User: The target is an ABC transporter domain-containing protein from Cytophagales, possibly just one domain: MLEIKMQEASKRFQYEWIFKNITLDLAAGSKTAIRGSNGSGKSTLLKCISGLIPTTEGKITYFLKGIQIPDAEIYRHLVLSAPYLELPEEFTLIELLRFHFKFKKIIENISFDKMMENMFLKEHQNKPISQFSSGMKQRLKIGLCFFSDAPFVLLDEPTSNLDERGINWYLDMVKEFGKERTILVCSNDAKEYTFCQNHINVEEYKIKQSI

The starting nanobody, numbered sequentially: QVQLVESGGGLVQAGDSLRLSCAASGRTSDISSMAWFRQAPGKEREFVAAIIVEGGFRYYADSVRGRFTISKDNAKNTVNLRMNSLKSEDTAIYYCAALRRGLFLIAVEPEDYDYWGQGTQVTVSS

Modelled complex:
């Protein structure tokens, strides 16, 4: 399982600090919700923690079984589902699965057929992703996270575009495939993070303009 | 080292489409992502779109999301930017950039990118 240490982590765009001086540890195997109003910096914090973009000040370090992961190798240990991270829509579903799993290990004892059945996408295996509904694309993003053997799972608005059946499926995926993983969820919707023991409110780390 | 060569720029009318290409050569195995930036006259270079080499995920600036599509032709080691529904505000020099593996999957600041092409002009007339 993966542990994350933040030491005065701060992010600024031009002259506006999105957050400043976040110092905390995310224990290995923890389930943490990142909360705050829309536009408060939840996604920015998740982008920094995932190594998608750099912090402006401070640092974020990652430990697997007590050993620090070198910066160049962090991407091998994480998966991210987010609205700003788009699927390669020119691929068919089966082509995308083959491509993705060149870079990520598949979890034990699951075939591409079983993945597609689990996501309710089996009938669409030769269909380009560009022709998928928003709900199909969202299930695919979530499936790619949980069918990948990665200790760190990052989810930004994971039930966006999902109906009630899709939300229950997402929660079942977390329950079945998320036990041993460190999970972060950006959300303002309590049903998306019912399994999280820890919470971060990003608004507590904003700099007050009048002070 | 990595060399990047853009092509496909030109003059088009608002509402038209245009496709830019960026050919990468050299030690491309060290690249984590490739990106497009643009610079309008009198403005700073700004992020447009990126493709993460491993996994194939794409990341877009809000101003172009839904109109532009970044893709990669693995056989030719070429990254393309399909620009649909072009507006006069899309007029700029477009630059291809590459980020070395190791620090981050992408970056949105030009200072973080390691390799740059010379740029190709896109002009959108109304």
């Amino acid at each position: 399982m993966l542990e994350i240490k933040m030491q005065e982590a701060s992010k600024r765009f031009q002259y506006e600090w999105i957050f400043k001086n976040i110092t905390l540890d995310l224990a290995a195997g923890s389930k943490t919700a990142i909360r705050g109003s829309n536009g408060s910096g939840k996604s920015t914090l998740l982008k920094c923690i995932s190594g998608l973009i750099p912090t402006t000040e401070g640092k974020i370090t990652y430990f697997l079984k007590g050993i620090q992961i070198p910066d160049a190798e962090i991407y091998r240990h994480l998966v991210l589902s987010a609205p700003y991270l788009e699927l390669p829509e020119e691929f068919t579903l089966i082509e995308l699965l083959r491509f993705h799993f060149k870079f990520k290990k598949i979890i034990e004892n699951i075939s591409f057929d079983k993945m597609m059945e689990n996501m309710f996408l089996k009938e669409h295996q030769n269909k380009p992703i560009s022709q998928f509904s928003s709900g199909m694309k969202q299930r695919l993003k979530i499936g790619l996270c949980f069918f990948s053997d990665a200790p760190f799972v990052l989810l930004d608005e994971p039930t966006s575009n999902l109906d009630e059946r899709g939300i229950n499926w997402y929660l079942d995926m977390v329950k079945e495939f998320g036990k041993e993983r460190t999970i972060l969820v950006c959300s303002n919707d309590a049903k998306e993070y019912t399994f999280c023991q820890n919470h971060i409110n990003v608004e507590e780390y904003k700099i007050k303009q009048s002070i | 080292q990595v060399q990047l060569v853009e092509s496909g720029g030109g003059l088009v009318q608002a509402g038209d489409s245009l496709r830019l290409s960026c050919a990468a050569s050299g030690r491309t195995s060290d690249i984590s992502s490739m990106a497009w930036f643009r610079q309008a006259p009198g403005k700073e270079r700004e992020f447009v779109a990126a493709i993460i080499v491993e996994g194939g995920f794409r990341y877009y600036a809000d101003s172009v999301r839904g109109r532009f599509t970044i893709s990669k032709d693995n056989a030719k080691n070429t990254v393309n930017l399909r620009m649909n529904s072009l507006k006069s505000e899309d007029t700029a020099i477009y630059y291809c950039a590459a980020l070395r593996r190791g620090l981050f999957l992408i970056a949105v600041e030009p200072e973080d990118y390691d390799y740059w092409g010379q740029g190709t002009q896109v002009t959108v007339s109304s």

Advisor: All structures here, and all judgments of whether binding rises, falls or holds, are computed rather than measured.

User: Does the F57Y mutant bind more tightly than the starting design?

Advisor: Yes, it is predicted to, and it becomes the parent. Tyr57 in CDR2 keeps the phenylalanine's packing against target Leu85 and Leu87, while binder Ile106 gains contact with target Ile53. The added hydroxyl has no evident partner, so the cause is uncertain.

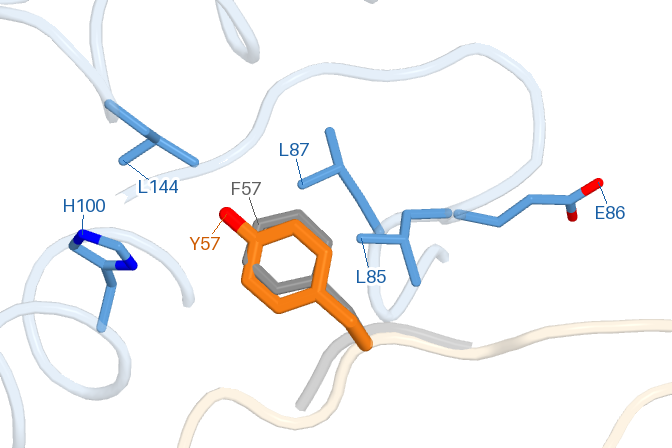
F57Y near target Leu85, Glu86 and Leu87, with the old side chain gray, the new one orange and target residues blue. In every panel, a dashed line is a polar contact in that particular model; the text follows the consensus of the predictions, so the two can differ.

User: What would you expect from L103F?

Advisor: Expect much weaker binding, so the parent stays. In CDR3, Leu103 rests against target Asp71, and the larger ring also reaches Gly51, Tyr62 and Ile74. These extra contacts don't explain the decline, though the ring may crowd the loop.

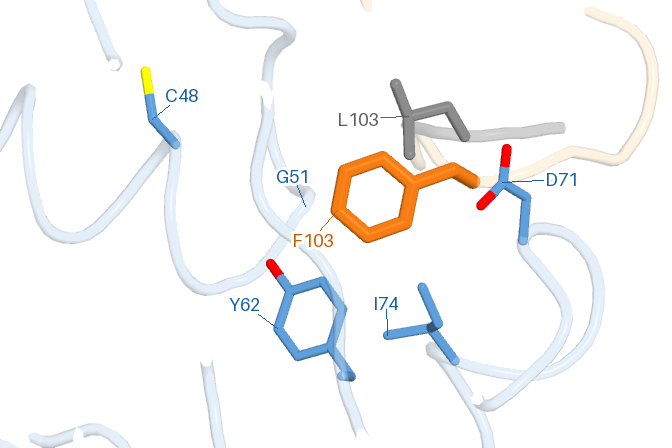
L103F with target Gly51, Tyr62, Asp71 and Ile74.

User: If we introduce P110E, should the binder improve?

Advisor: No, expect a steep decline. Neither residue at this CDR3 position touches the target steadily, yet binder Ile106 loses target Ile53. Proline restricts the backbone, so it may be holding the loop in shape. The mutation is dropped.

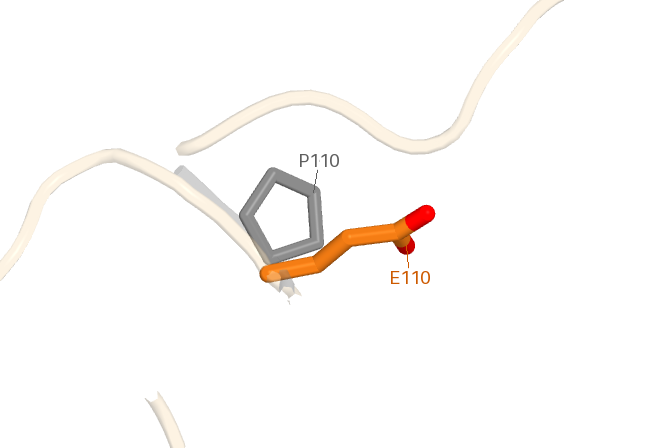
P110E, with no target residue close enough to draw.

User: How does E54K affect recognition of the target?

Advisor: Predicted recognition suffers badly, and the parent stands. Glu54 in CDR2 hydrogen-bonds to target Tyr75 and lies against both that ring and target Phe103. With lysine, no reliable binding mode emerges, plausibly because its positive amine cannot accept the hydrogen bond as a carboxylate can.

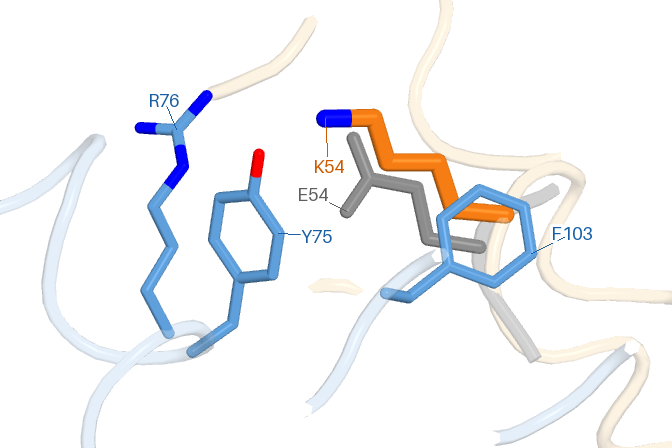
E54K laid onto the parent's pose, near target Tyr75, Arg76 and Phe103.

User: If we swap in Y59F, does the binder hold on any differently?

Advisor: Yes, it loses hold in the prediction, so tyrosine stays. Tyr59 in CDR2 hydrogen-bonds to target Lys47 and packs against Lys47, Leu52 and Tyr84, whereas phenylalanine keeps only Tyr84. Binder Leu105 and Ile106 also lose packing on target Leu52 and Ile53, respectively. The hydroxyl seems to anchor the ring and help seat CDR3.

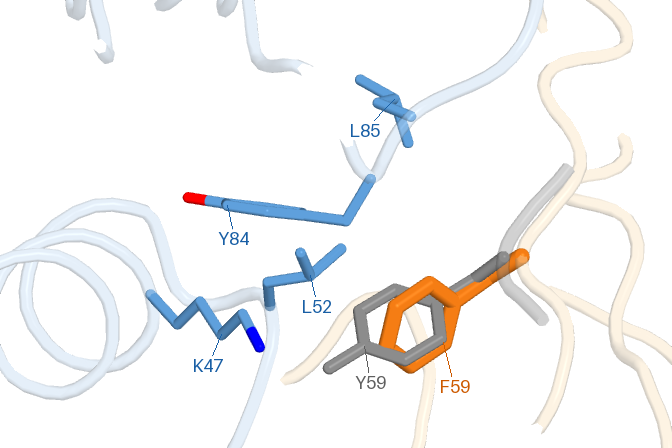
Y59F with target Lys47, Leu52 and Tyr84.

User: Does R58M make this a weaker binder?

Advisor: Yes, much weaker by prediction, and it is discarded. Arg58 in CDR2 makes a backbone hydrogen bond with target Glu86, lies against Pro88 and forms a salt bridge with Glu90. The methionine mutant cannot be placed confidently, which suggests that this acidic loop needs a positive partner.

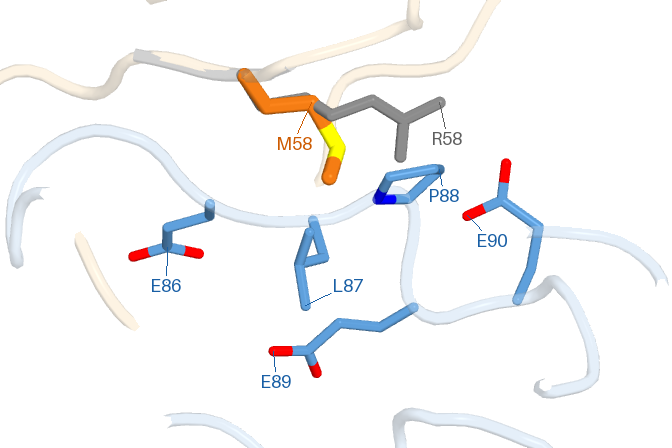
R58M laid onto the parent's pose, beside target Glu86, Pro88 and Glu90.

User: Does the L103F/F104G mutant bind more tightly than the parent?

Advisor: Yes, it is predicted to, and it is the new parent. Binder Phe104 gives up its packing on target Ile53 and Pro54, and Gly104 makes a backbone hydrogen bond with target Gly51. Binder Phe103 keeps the leucine's contact with target Asp71 and adds Gly51, Pro54 and Tyr62. Binder Leu105 gains a backbone bond to target Leu52, and binder Val108 meets target Phe13.

Since L103F alone fares poorly, removing the neighboring ring may give it room. F104G is not tested alone, so the gain belongs to the pair.

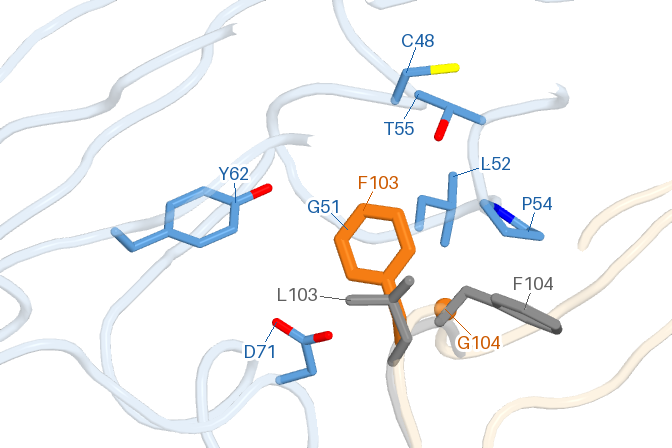
L103F/F104G with target Gly51, Leu52, Pro54, Tyr62 and Asp71.

User: What would you expect if G55E were applied?

Advisor: Expect weaker binding, so glycine is kept. Gly55 in CDR2 only grazes target Pro88, Phe99 and Phe103. Glutamate forms a salt bridge with target Lys104, but that may not repay the cost of fitting a charged side chain beside aromatic rings.

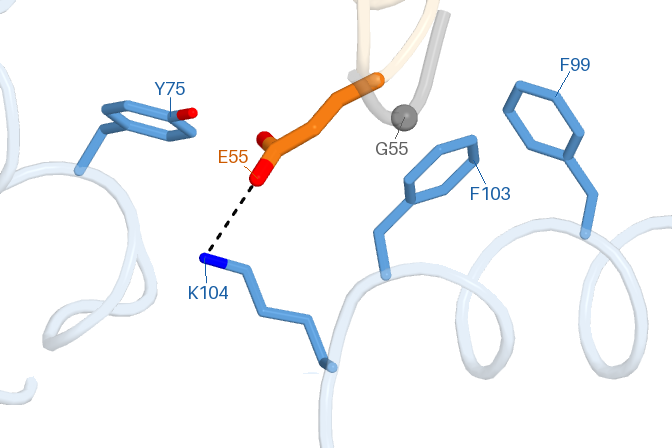
G55E near target Phe99, Phe103 and Lys104.

User: Should we expect E54L/R58Y to improve the binder?

Advisor: No, expect a large decline, with no dependable pose and no change of parent. Leucine cannot reproduce binder Glu54's hydrogen bond to target Tyr75, nor tyrosine binder Arg58's salt bridge to target Glu90. Either loss could be responsible.

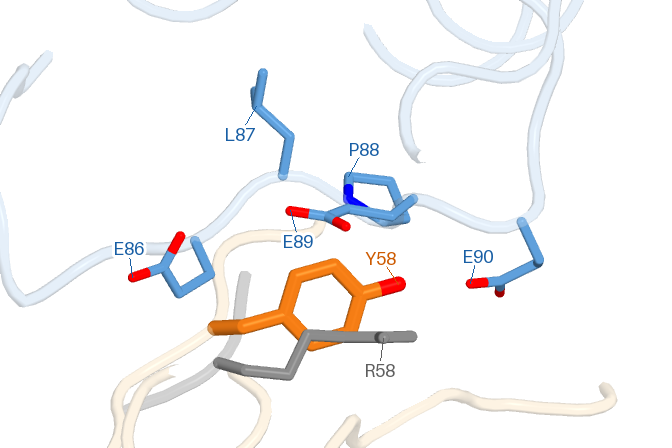
R58Y beside target Glu86, Pro88 and Glu90.

User: What does G55P do to recognition?

Advisor: Predicted recognition suffers greatly, so it is set aside. Proline presses on target Phe103, which glycine hardly touches, but the pose shifts and the binder's own Phe103 loses target Asp71. Taken with G55E, this suggests that the position needs glycine's small size or backbone freedom.

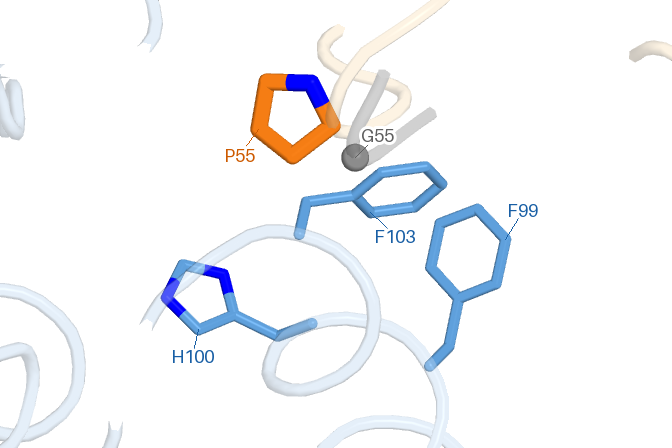
G55P with target Phe99, His100 and Phe103.

User: With L105M, does the binder hold on any differently?

Advisor: Not really; predicted binding is about the same, and leucine stays. Methionine preserves this CDR3 residue's backbone hydrogen bonds to target Gly51 and Leu52 and its packing against Leu52 and Tyr75. Either hydrophobic side chain appears to fit.

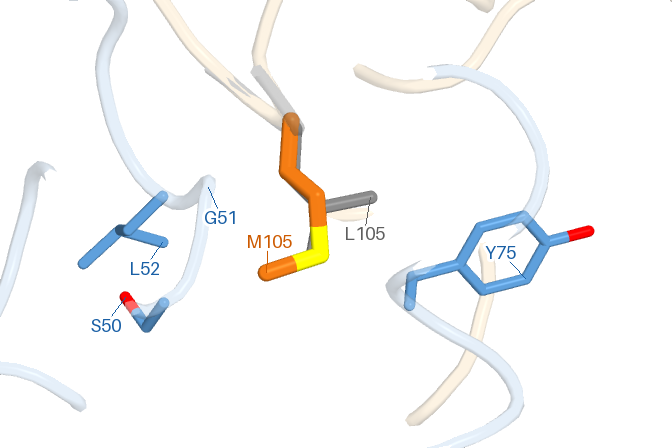
L105M with target Gly51, Leu52 and Tyr75.

User: Does G102Y/G104T weaken the binder?

Advisor: Yes, it is predicted to be weaker, and the parent remains. In CDR3, Gly102 skims target Asp71 and Ala72, while Gly104 bonds to target Gly51's backbone. The mutant sits differently, with Tyr102 against target Leu78 and Thr104 touching and hydrogen-bonding to target His100. The added bulk may not fit the original pose, though the two effects can't be separated.

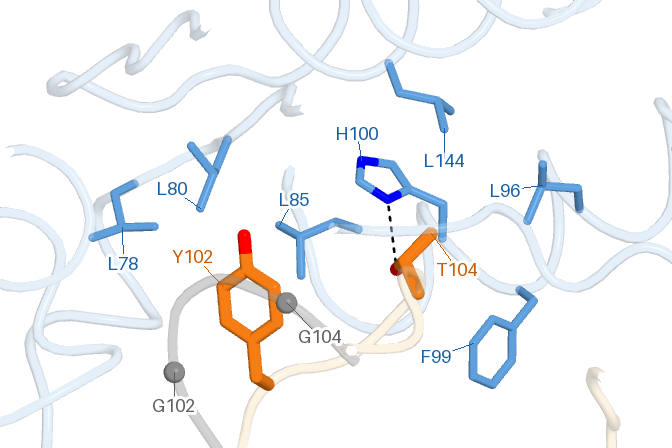
G102Y/G104T, with the old binder laid onto the new pose, near target Leu78, Phe99 and His100.

User: Does R58E/G104S bind more tightly than the parent?

Advisor: No, far less tightly by prediction, and it is not kept. No trustworthy pose emerges. Glu58 would replace the salt bridge to target Glu90 with likely repulsion, and Ser104 might disturb the backbone bond to target Gly51. Neither is isolated, but every mutant lacking Arg58 fares badly.

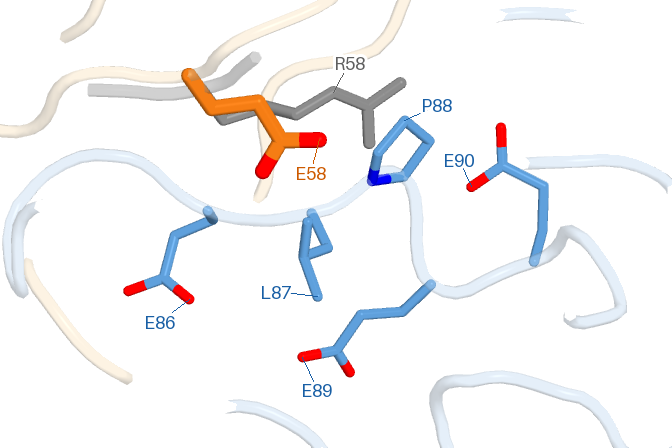
R58E beside target Glu86, Glu89 and Glu90.

User: What would you expect from Y59L/R101V?

Advisor: Expect much weaker binding, so the parent is unchanged. Tyr59 hydrogen-bonds to target Lys47 and packs against it and Tyr84, while Arg101 in CDR3 hydrogen-bonds to target Tyr75. Neither nonpolar replacement can supply those bonds, and the mutant's placement is uncertain. Y59F already points to a cost at position 59, but R101V's share is unknown.

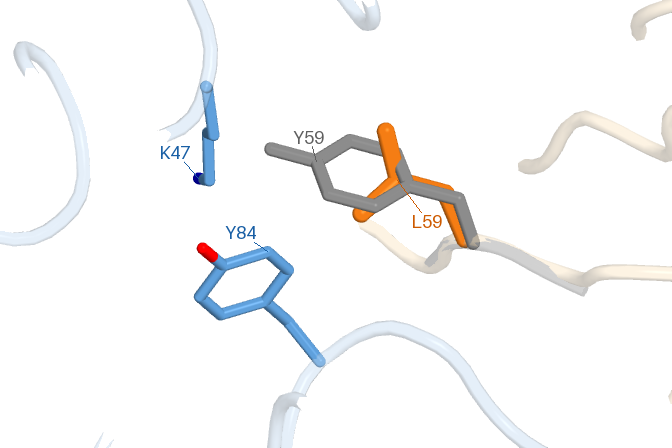
Y59L laid onto the parent's pose, with target Lys47 and Tyr84.

User: If we introduce G102D/L105Q, should the binder improve?

Advisor: No, expect a decline, and neither is carried forward. Asp102 only brushes target Ala72. Gln105 still touches target Tyr75 but loses leucine's packing on Leu52 and backbone bonds to Gly51 and Leu52. Binder Ile106 loses its backbone bond to target Leu52 and its contact with Ile53, and binder Phe103 leaves target Asp71. A polar residue on a hydrophobic patch, or an acid near Asp71, could be unseating CDR3.

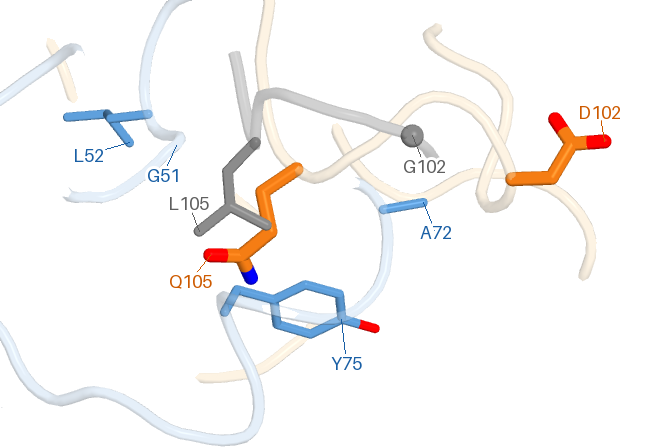
G102D/L105Q with target Gly51, Leu52, Ala72 and Tyr75.

User: How does V108L affect recognition?

Advisor: Predicted recognition improves, and the mutation is kept. Val108 in CDR3 touches target Phe13, while leucine reaches both Phe13 and Ile53. Binder Phe103 also gains target Ile74. The longer side chain probably fills this hydrophobic patch better.

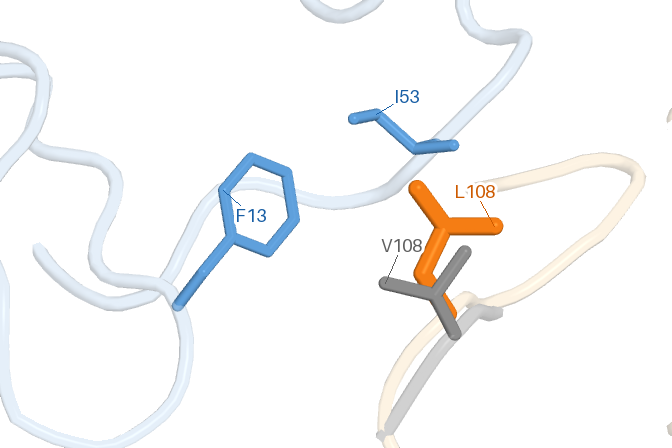
V108L with target Phe13 and Ile53.

User: Which design is best overall, and what does this target want?

Advisor: F57Y/L103F/F104G/V108L, predicted to bind far better than the start, with a confidently modelled interface: QVQLVESGGGLVQAGDSLRLSCAASGRTSDISSMAWFRQAPGKEREFVAAIIVEGGYRYYADSVRGRFTISKDNAKNTVNLRMNSLKSEDTAIYYCAALRRGFGLIALEPEDYDYWGQGTQVTVSS

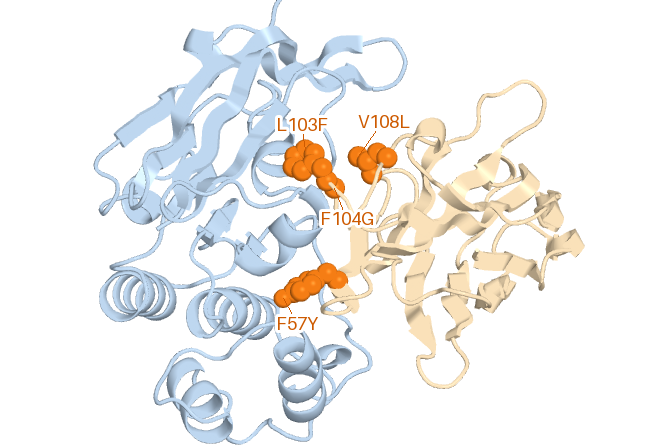
The final complex, with the target pale blue, the binder pale orange and side chains that differ from the start as orange spheres.

In CDR2, the predictions favor Glu54 bonding to target Tyr75, positive Arg58 facing target Glu90, and Tyr59 offering its hydroxyl to target Lys47. They prefer glycine at 55, and tyrosine over phenylalanine at 57, against target Leu85 and Leu87.

In CDR3, they favor backbone pairing with target Gly51 and Leu52, surrounded by hydrophobic packing. That means Phe103 together with Gly104, leucine or methionine at 105, Ile106 against target Leu52 and Ile53, and Leu108 against target Phe13 and Ile53.

They disfavor removing the charges at binder positions 54 and 58, neighboring phenylalanines at 103 and 104, and glutamate in place of Pro110. Replacing Gly102 or Gly104, or making position 105 polar, also looks unpromising, though that evidence comes only from double mutants.